Reading the interface between a minibinder and YbgF

The binder covered a mostly helical surface of YbgF, a protein of the bacterial Tol-Pal system. Leucine, isoleucine and phenylalanine side chains formed a greasy patch there, bordered by acidic and polar residues.

Target sequence: MEIGKKDIGGDTSKSTGNGVAKNQGKIQDKDKAYSAAYQIFKDGNYGKARTEFQNFLTTYPDTEHSDNAQFWIGECYFFEKKYEQAILEYEKVVKNYPRGSKVPYAFLKQGLSFLNLGDKTSAKLLLQQVIKDYPNTNQARIARAKLQEIK

Starting binder, 91 residues: MSALEIIEKRAEEDSLLRIILLLVKHIARRPELSDEEAKEKFVKIMRQQRDSLSDEEIRLFISVFLEMRGMDDSEESVEEIFEEIMEEEDE

Folding the sequences together gives this model.
């Protein structure tokens, strides 16, 4: 349990026994680390972005950014066209963050990764799983469209 | 029971084993790769997962890969590849 310092606004002339500033500084550090890694990804430096997201997860394995960070590691491999590695990193989203919002995305991207590998059979299995397990999501809509395209 | 049958049964209850099995089958079935190229891709996958798998599971996947590829699947070949997977990279 984090109990934040009560010191808001940074005025140290008042009282120094505050826990709020320390917790807020800690929260800002994780948010800054996540945002910095994401900017590197947006710049297209996928190798460096992958390293920074991994460093983020080592430091912050269980925050509201952590399933996203794991997903972005998968995306880094995906855009590098390293689809086998991407599939395995997306699986960590499923295993380590099973209630996270990125799980339907992870299954979808696993399916798309197999499709890019030319493995239509495996792609169909993963796309069907998205539809079965997350039927009322945008990811399921995309999966259905992709299944119609695969012959 | 063959290595493939053992892994398939375990994969019914373990999504990591299932996804690895799909990847191993994919690599093993690529006709454009030489046996050495396929083995190198297989070893990379197993190295990425070696901390998440037991030694038995790794050996089972090696056996599946070799059998599906039509390569020598003797105990000596399995152990040679196992040692390669577990070897630390200096680079």
């Amino acid at each position: 349990m984090e109990i934040g310092k009560k010191d808001i606004g940074g005025d140290t002339s008042k009282s120094t026994g505050n826990g709020v500033a320390k917790n807020q500084g800690k929260i800002q550090d994780k948010d800054k680390a996540y945002s910095a890694a994401y900017q590197i990804f947006k710049d297209g430096n996928y190798g460096k972005a992958r390293t920074e997201f991994q460093n983020f997860l080592t430091t912050y394995p269980d925050t509201e950014h952590s399933d996203n960070a794991q997903f972005w590691i998968g995306e880094c491999y995906f855009f590098e066209k390293k689809y086998e590695q991407a599939i395995l990193e997306y699986e960590k989203v499923v295993k380590n963050y099973p209630r996270g919002s990125k799980v339907p995305y992870a299954f979808l991207k696993q399916g798309l990764s197999f499709l890019n590998l030319g493995d239509k059979t495996s792609a169909k299995l993963l796309l069907q799983q998205v539809i079965k397990d997350y039927p009322n999501t945008n990811q399921a809509r995309i999966a259905r469209a992709k299944l119609q395209e695969i012959k | 029971m063959s290595a493939l049958e053992i892994i398939e049964k375990r994969a019914e209850e373990d999504s990591l084993l299932r996804i690895i099995l799909l990847l191993v089958k994919h690599i093993a079935r690529r006709p454009e790769l030489s046996d050495e190229e396929a083995k190198e891709k297989f070893v990379k996958i197993m190295r990425q997962q070696r901390d998440s798998l037991s030694d038995e599971e790794i050996r089972l996947f090696i056996s599946v890969f070799l059998e599906m590829r039509g390569m020598d699947d003797s105990e000596e070949s399995v152990e040679e590849i196992f040692e390669e997977i577990m070897e630390e990279e200096d680079e």

All structures and outcomes here were computed, and none was confirmed by experiment. Each variant was made from the baseline, the best design up to that point, and compared with it. Below, residues numbered 77 or higher are the target's, and lower numbers are the binder's.

At the start, the binder's second helix laid Ile19, Leu22 and Leu23 across a patch comprising the target's Ile87, Leu88, Phe114 and Leu126. Its third helix met Leu88 through Ile45, Gln48 and Gln49, and Arg30, in a loop, formed a salt bridge with Glu84.

Leu22Asp + His26Leu greatly reduced predicted target engagement. Leu22 had rested against Phe114 and Ser122, whereas aspartate kept only Phe114, probably an unfavorable neighbor for a charge. Leucine at 26 retained the histidine's contact with Leu117 but lost Asp119. Either change could have been responsible.

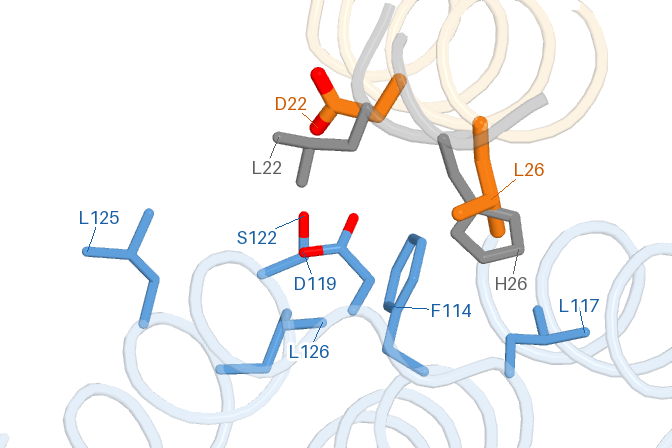
Leu22Asp + His26Leu near the target's Phe114, Leu117, Asp119 and Ser122, with old side chains in gray, new ones in orange and target residues in blue. These views use one predicted model apiece and draw its polar contacts as dashes; only those that persist from model to model count as bonds in the text.

In this binder, Ser15His + His26Phe left predicted binding about the same. Histidine preserved the serine's hydrogen bond to Glu91 and also reached Gln129 and Phe107, while Phe26 still lay against Leu117 and Asp119. Ile19 slipped off Ile87 and Phe114, which may have offset the gains.

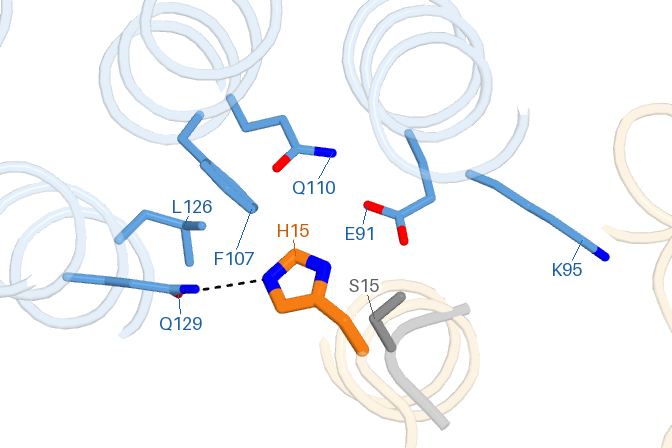
Ser15His with the target's Glu91, Phe107 and Gln129.

What Ile19His + Ile20Phe + Ile45Phe did to modelled binding was weaken it severely. The binder could no longer be placed reliably, so the new contacts are unknown. Ile19 had been nestled among Ile87, Glu91, Gln110, Phe114 and Leu126, Ile45 had met Glu84 and Leu88, and Ile20 had only grazed Leu88. Rigid rings may have fitted poorly in these spaces.

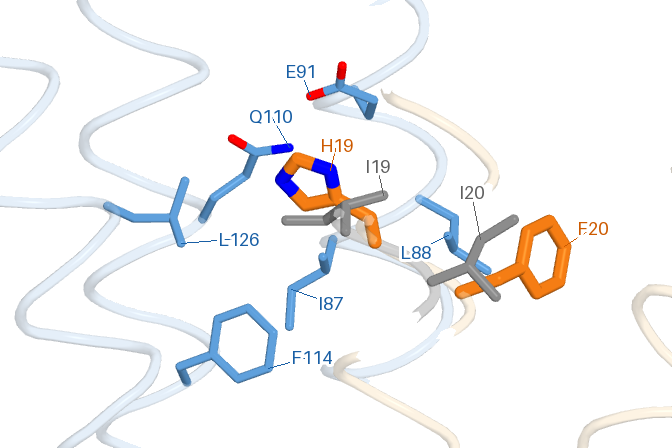
Ile19His + Ile20Phe with the target's Ile87, Leu88, Glu91 and Phe114.

With Leu22Met + Ile45Leu, the predicted association seemed to hold. The long, flexible methionine kept Phe114 and Ser122 and extended to Leu125 and Leu126. Leu45 stayed on Leu88 but left Glu84, and Gln48 lost its hold on Leu88 and Glu89, so gains and losses may have cancelled.

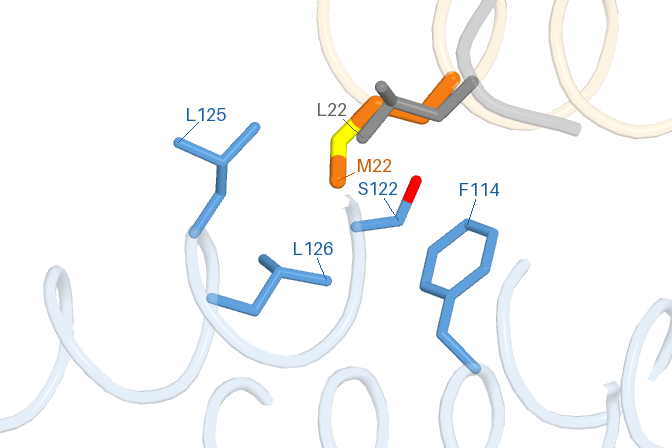
Leu22Met with the target's Phe114, Ser122, Leu125 and Leu126.

The computed effect of Ile45Tyr + Gln48Phe + Gln49Leu was a steep drop in engagement. All three still touched Leu88, and the tyrosine added Gln85. However, Phe48 could only lean against Glu89, where glutamine had donated a hydrogen bond, and His26 drew away from Asp119. Covering acidic residues with bulky rings may have been costly.

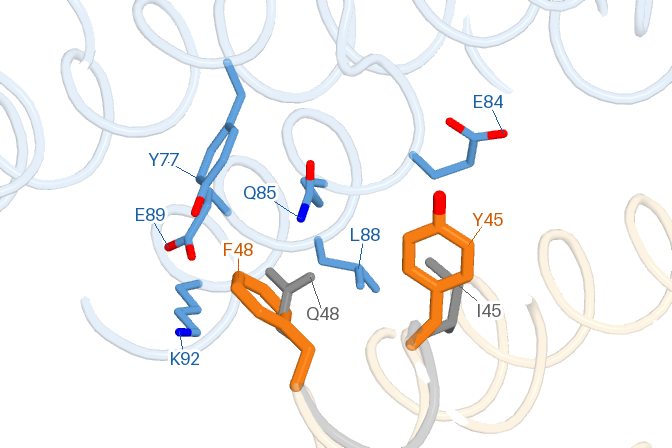
Gln48Phe + Ile45Tyr with the target's Glu84, Gln85, Leu88 and Glu89.

Arg18His + Ile19Thr + Ile20Glu sharply reduced predicted binding. The smaller, polar threonine hydrogen-bonded to Glu91 but gave up the isoleucine's hydrophobic partners, a likely source of the damage. His18 also lost the arginine's hydrogen bond to Gln129, and Glu20, like the isoleucine before it, scarcely reached Leu88.

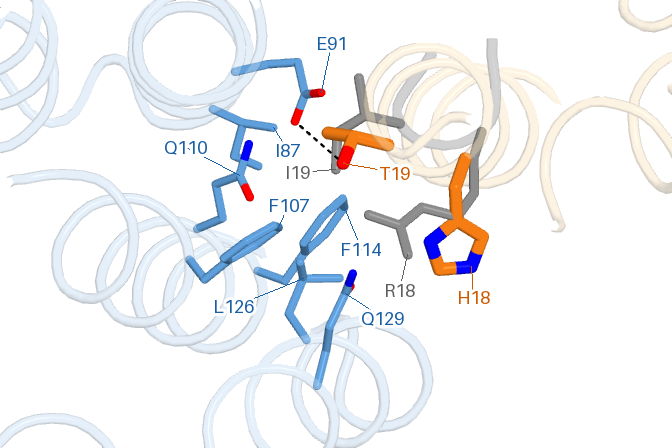
Ile19Thr + Arg18His with the target's Ile87, Glu91, Phe114 and Gln129.

What Asp14Ser + Arg18Asn did to predicted binding was leave it roughly as it was. Asp14, in a loop, had only brushed Lys95, and neither new residue made a lasting contact. The hydrogen bond from Arg18 to Gln129 thus appeared dispensable, as exposed hydrogen bonds often are when water can substitute.

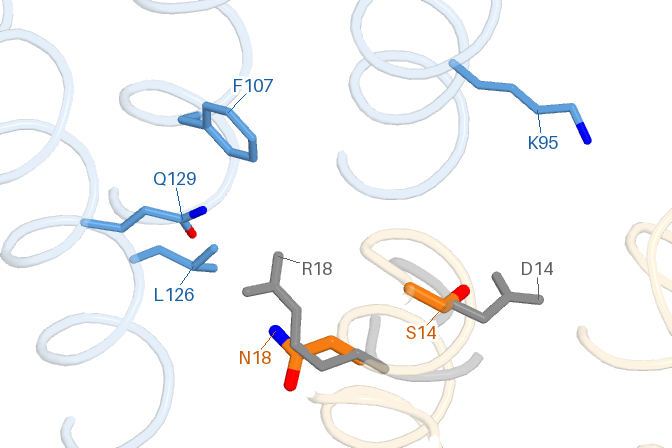
Arg18Asn + Asp14Ser with the target's Lys95 and Gln129.

With Arg18Val + Leu22His + Leu23Glu, the modelled association deteriorated badly, and no dependable arrangement emerged. Leu23 had sat among Glu84, Ile87, Leu88 and Phe114. A glutamate there would bury a charge beside another acid, although the loss of Leu22 from Phe114 could also have mattered.

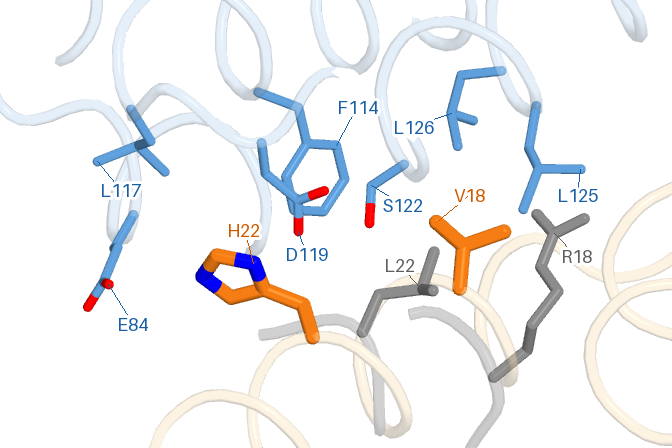
Leu22His + Arg18Val with the target's Phe114, Ser122, Leu125 and Leu126.

Predicted engagement for Asp14Glu + Leu23Arg fell far below the baseline, and the binder's position was uncertain. Since position 14 had been peripheral and had tolerated serine, Arg23 was the likelier cause. Even with Glu84 nearby, a positive charge apparently could not replace leucine in that greasy site.

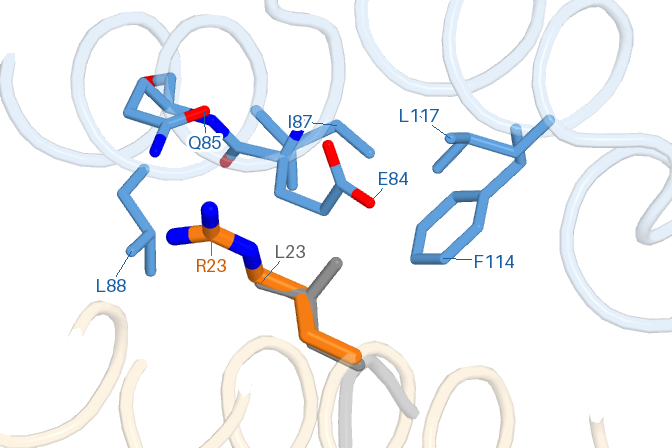
Leu23Arg, laid onto the earlier design's pose, with the target's Glu84, Ile87, Leu88 and Phe114.

Leu23His + Gln48Leu greatly reduced expected binding and also yielded no trustworthy placement. Histidine put a polar ring where leucine had met Ile87, Leu88 and Phe114, while Leu48 had no means of hydrogen-bonding to Glu89. The two effects could not be separated.

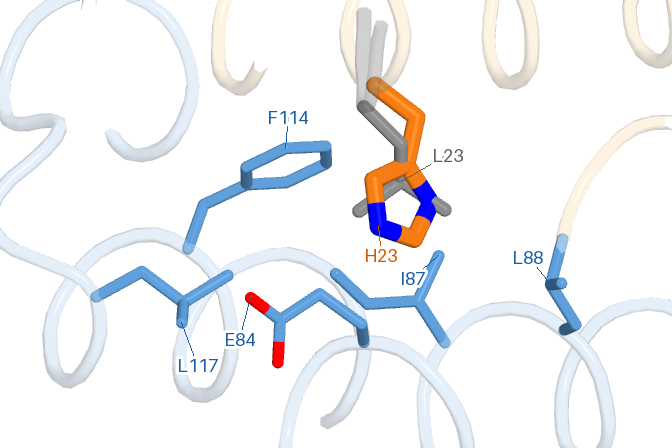
Leu23His with the target's Glu84, Ile87, Leu88 and Phe114.

What Arg18Gln + Leu22Ile did to computed binding was weaken it greatly. Gln18 made no steady contact, but neither had the tolerated Asn18, which points toward position 22. Isoleucine kept Phe114 and lost Ser122, while Ile19 left Phe114 and Leu126 and His26 left Asp119. Branching close to the backbone may have disturbed how the helix sat.

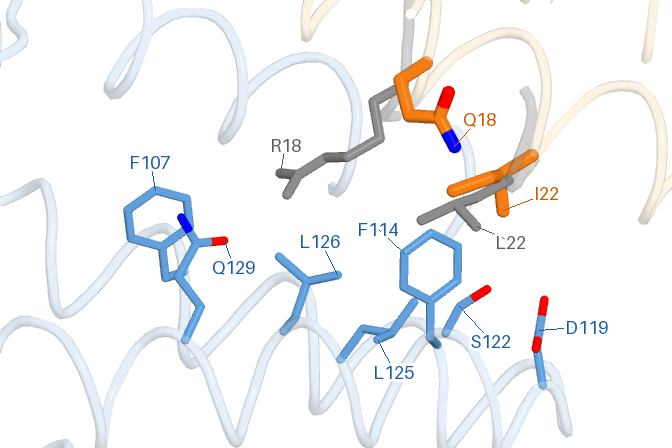
Leu22Ile + Arg18Gln with the target's Phe114, Ser122, Leu126 and Gln129.

With Asp14Ala + Ile45Val, the predicted association seemed to stay level. Ala14 stood clear of the target, and valine left Glu84 but kept Leu88, while Lys44 and Gln48 picked up Gln85. As with leucine earlier, a modest aliphatic side chain appeared sufficient at 45.

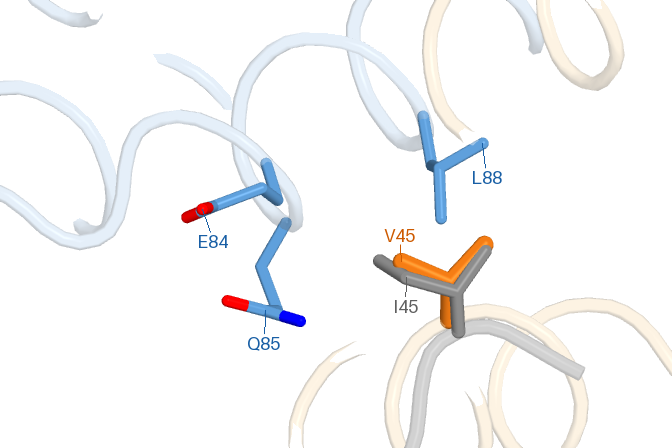
Ile45Val with the target's Glu84, Gln85 and Leu88.

The effect of Leu23Lys + Ile45Phe on predicted engagement was a large reduction, with no reliable docking. Both original residues had touched Glu84 and Leu88. A buried charge at 23 or crowding at 45 could each explain the result.

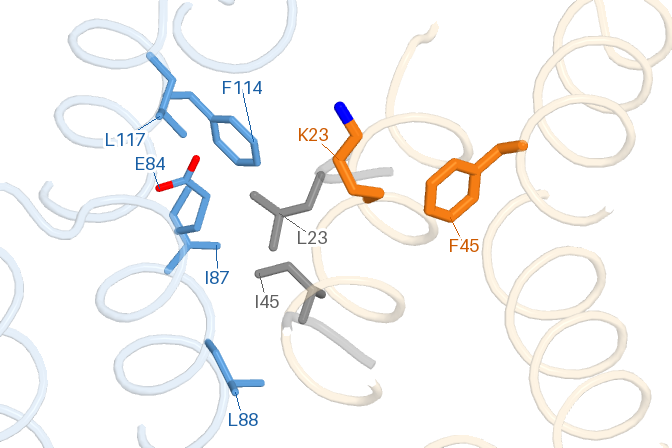
Leu23Lys + Ile45Phe with the target's Glu84, Ile87, Leu88 and Phe114.

In this binder, Ser15Asp + Leu22Arg lowered modelled binding drastically. Aspartate replaced a hydrogen bond to Glu91 with a like charge close beside it, a probable repulsion. Arg22 kept Phe114 but missed Ser122, and Arg18, Ile19 and His26 each lost a partner. The pairing left open how arginine would fare alone.

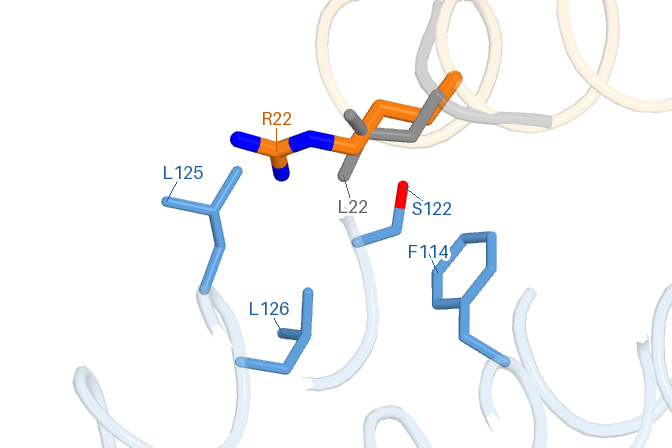
Leu22Arg with the target's Phe114, Ser122, Leu125 and Leu126.

What Ser15Arg + Lys44Arg did to predicted binding was strengthen it, and this variant became the baseline. Where serine had simply hydrogen-bonded to Glu91, arginine formed a salt bridge with it, lay against Phe107 and hydrogen-bonded to Gln110. Arg44 only grazed Gln85, which lysine had not steadily reached, so Arg15 probably contributed more. The gain came although Ile19 left Ile87 and Phe114 and Arg18 lost its bond to Gln129.

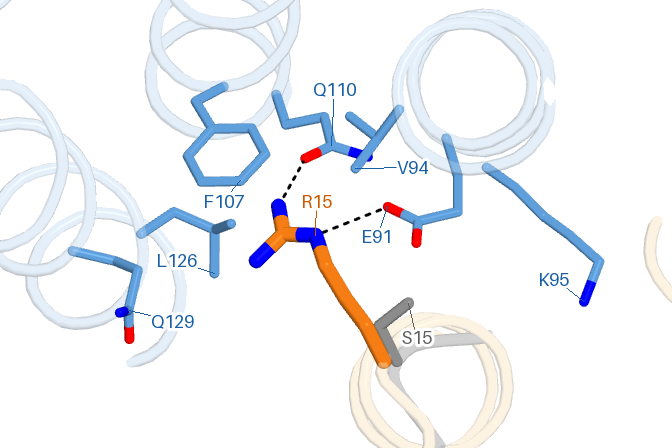
Ser15Arg with the target's Glu91, Phe107 and Gln110.

With Arg18Phe + Lys41Arg, the computed association seemed to improve, and both changes were carried forward. Lys41 had hardly reached Glu84, whereas arginine made a salt bridge with it, and Ile27 settled against the same glutamate. Phe18 only skimmed Leu125 and Leu126, much as Arg18 had skimmed Leu126 and Gln129. The salt bridge is therefore the more plausible explanation.

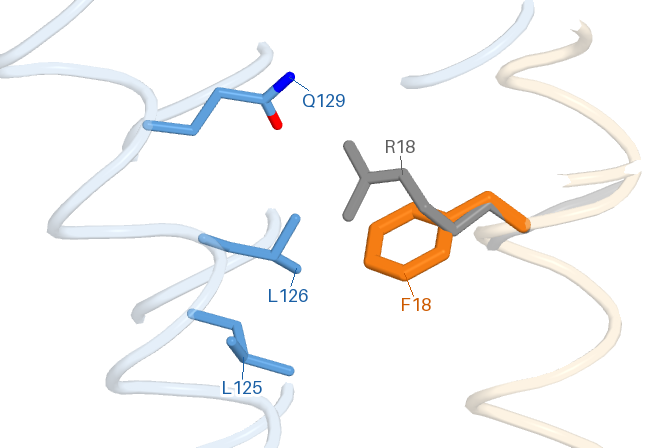
Arg18Phe with the target's Leu125, Leu126 and Gln129.

The effect of Ile19Leu + Ile27Asn on predicted engagement was a reduction. Leu19 kept Glu91 and Leu126 and added Ile87, and Asn27 hydrogen-bonded to the Glu84 that isoleucine had merely touched. However, Arg41 lost its salt bridge to Glu84, and Arg44 lost contact with Gln85. The asparagine may have displaced a more valuable partner.

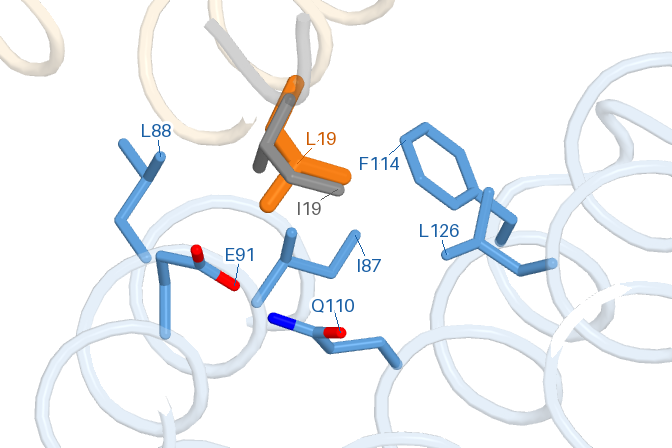
Ile19Leu with the target's Ile87, Glu91 and Leu126.

Leu22Arg + His26Ser + Gln49Ala boosted predicted binding and became the baseline. This time Arg22 kept both Phe114 and Ser122, hydrogen-bonded to the serine and reached Leu125. Ser26 gave up Leu117 but maintained the hydrogen bond that His26 had by then formed with Asp119. Ala49 largely withdrew from Leu88, while Ile45 touched Glu84 and Gln48 added a hydrogen bond to Gln85. Arginine's different fate here may reflect the absence of Asp15 or extra room beside Ser26.

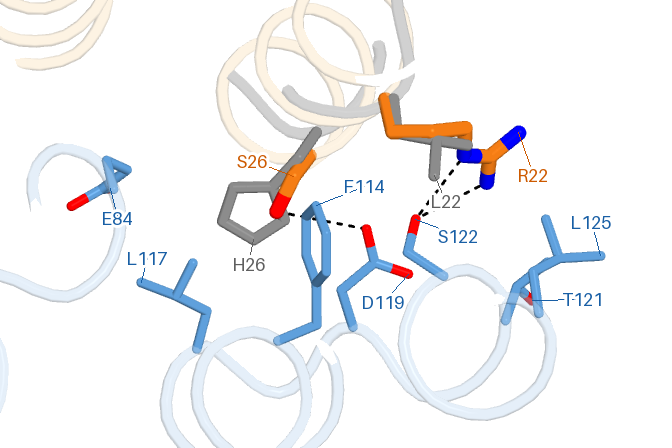
Leu22Arg + His26Ser with the target's Phe114, Asp119, Ser122 and Leu125.

That variant was the best overall, with a confidently modelled interface and far better predicted binding than the start. It carried Ser15Arg + Arg18Phe + Leu22Arg + His26Ser + Lys41Arg + Lys44Arg + Gln49Ala.

Final binder: MSALEIIEKRAEEDRLLFIILRLVKSIARRPELSDEEAKERFVRIMRQARDSLSDEEIRLFISVFLEMRGMDDSEESVEEIFEEIMEEEDE

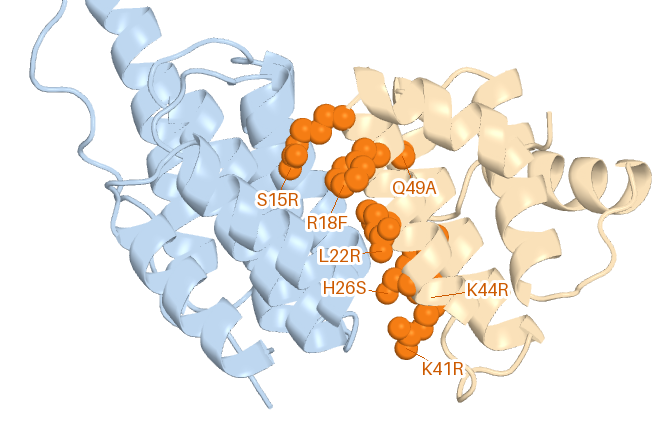
The whole final complex, with the target in pale blue, the binder in pale orange and side chains that differ from the start as orange spheres.

For this target, the predictions favor a hydrophobic center with positive and polar groups around it. The binder's Leu23 should stay against the target's Ile87, Leu88 and Phe114, since every variant with a charged or polar residue there fared far worse. They also favor Ile19 beside Glu91 and Leu126, and a modest aliphatic residue at 45 on Leu88. Position 22 seems to need a side chain that spans Phe114 and Ser122, as leucine, methionine and, in the right setting, arginine did.

Around the rim, the predictions favor arginines at 15 and 41 facing Glu91 and Glu84, with Ile27 retained, a hydrogen-bond donor at 26 for Asp119, and Gln48 for Gln85 and Glu89. Positions 14 and 18 appear permissive. Although every change was tested in combination, the results argue against an acid at 15, aspartate or isoleucine at 22, polar residues at 19 or 23, and aromatic rings at 45.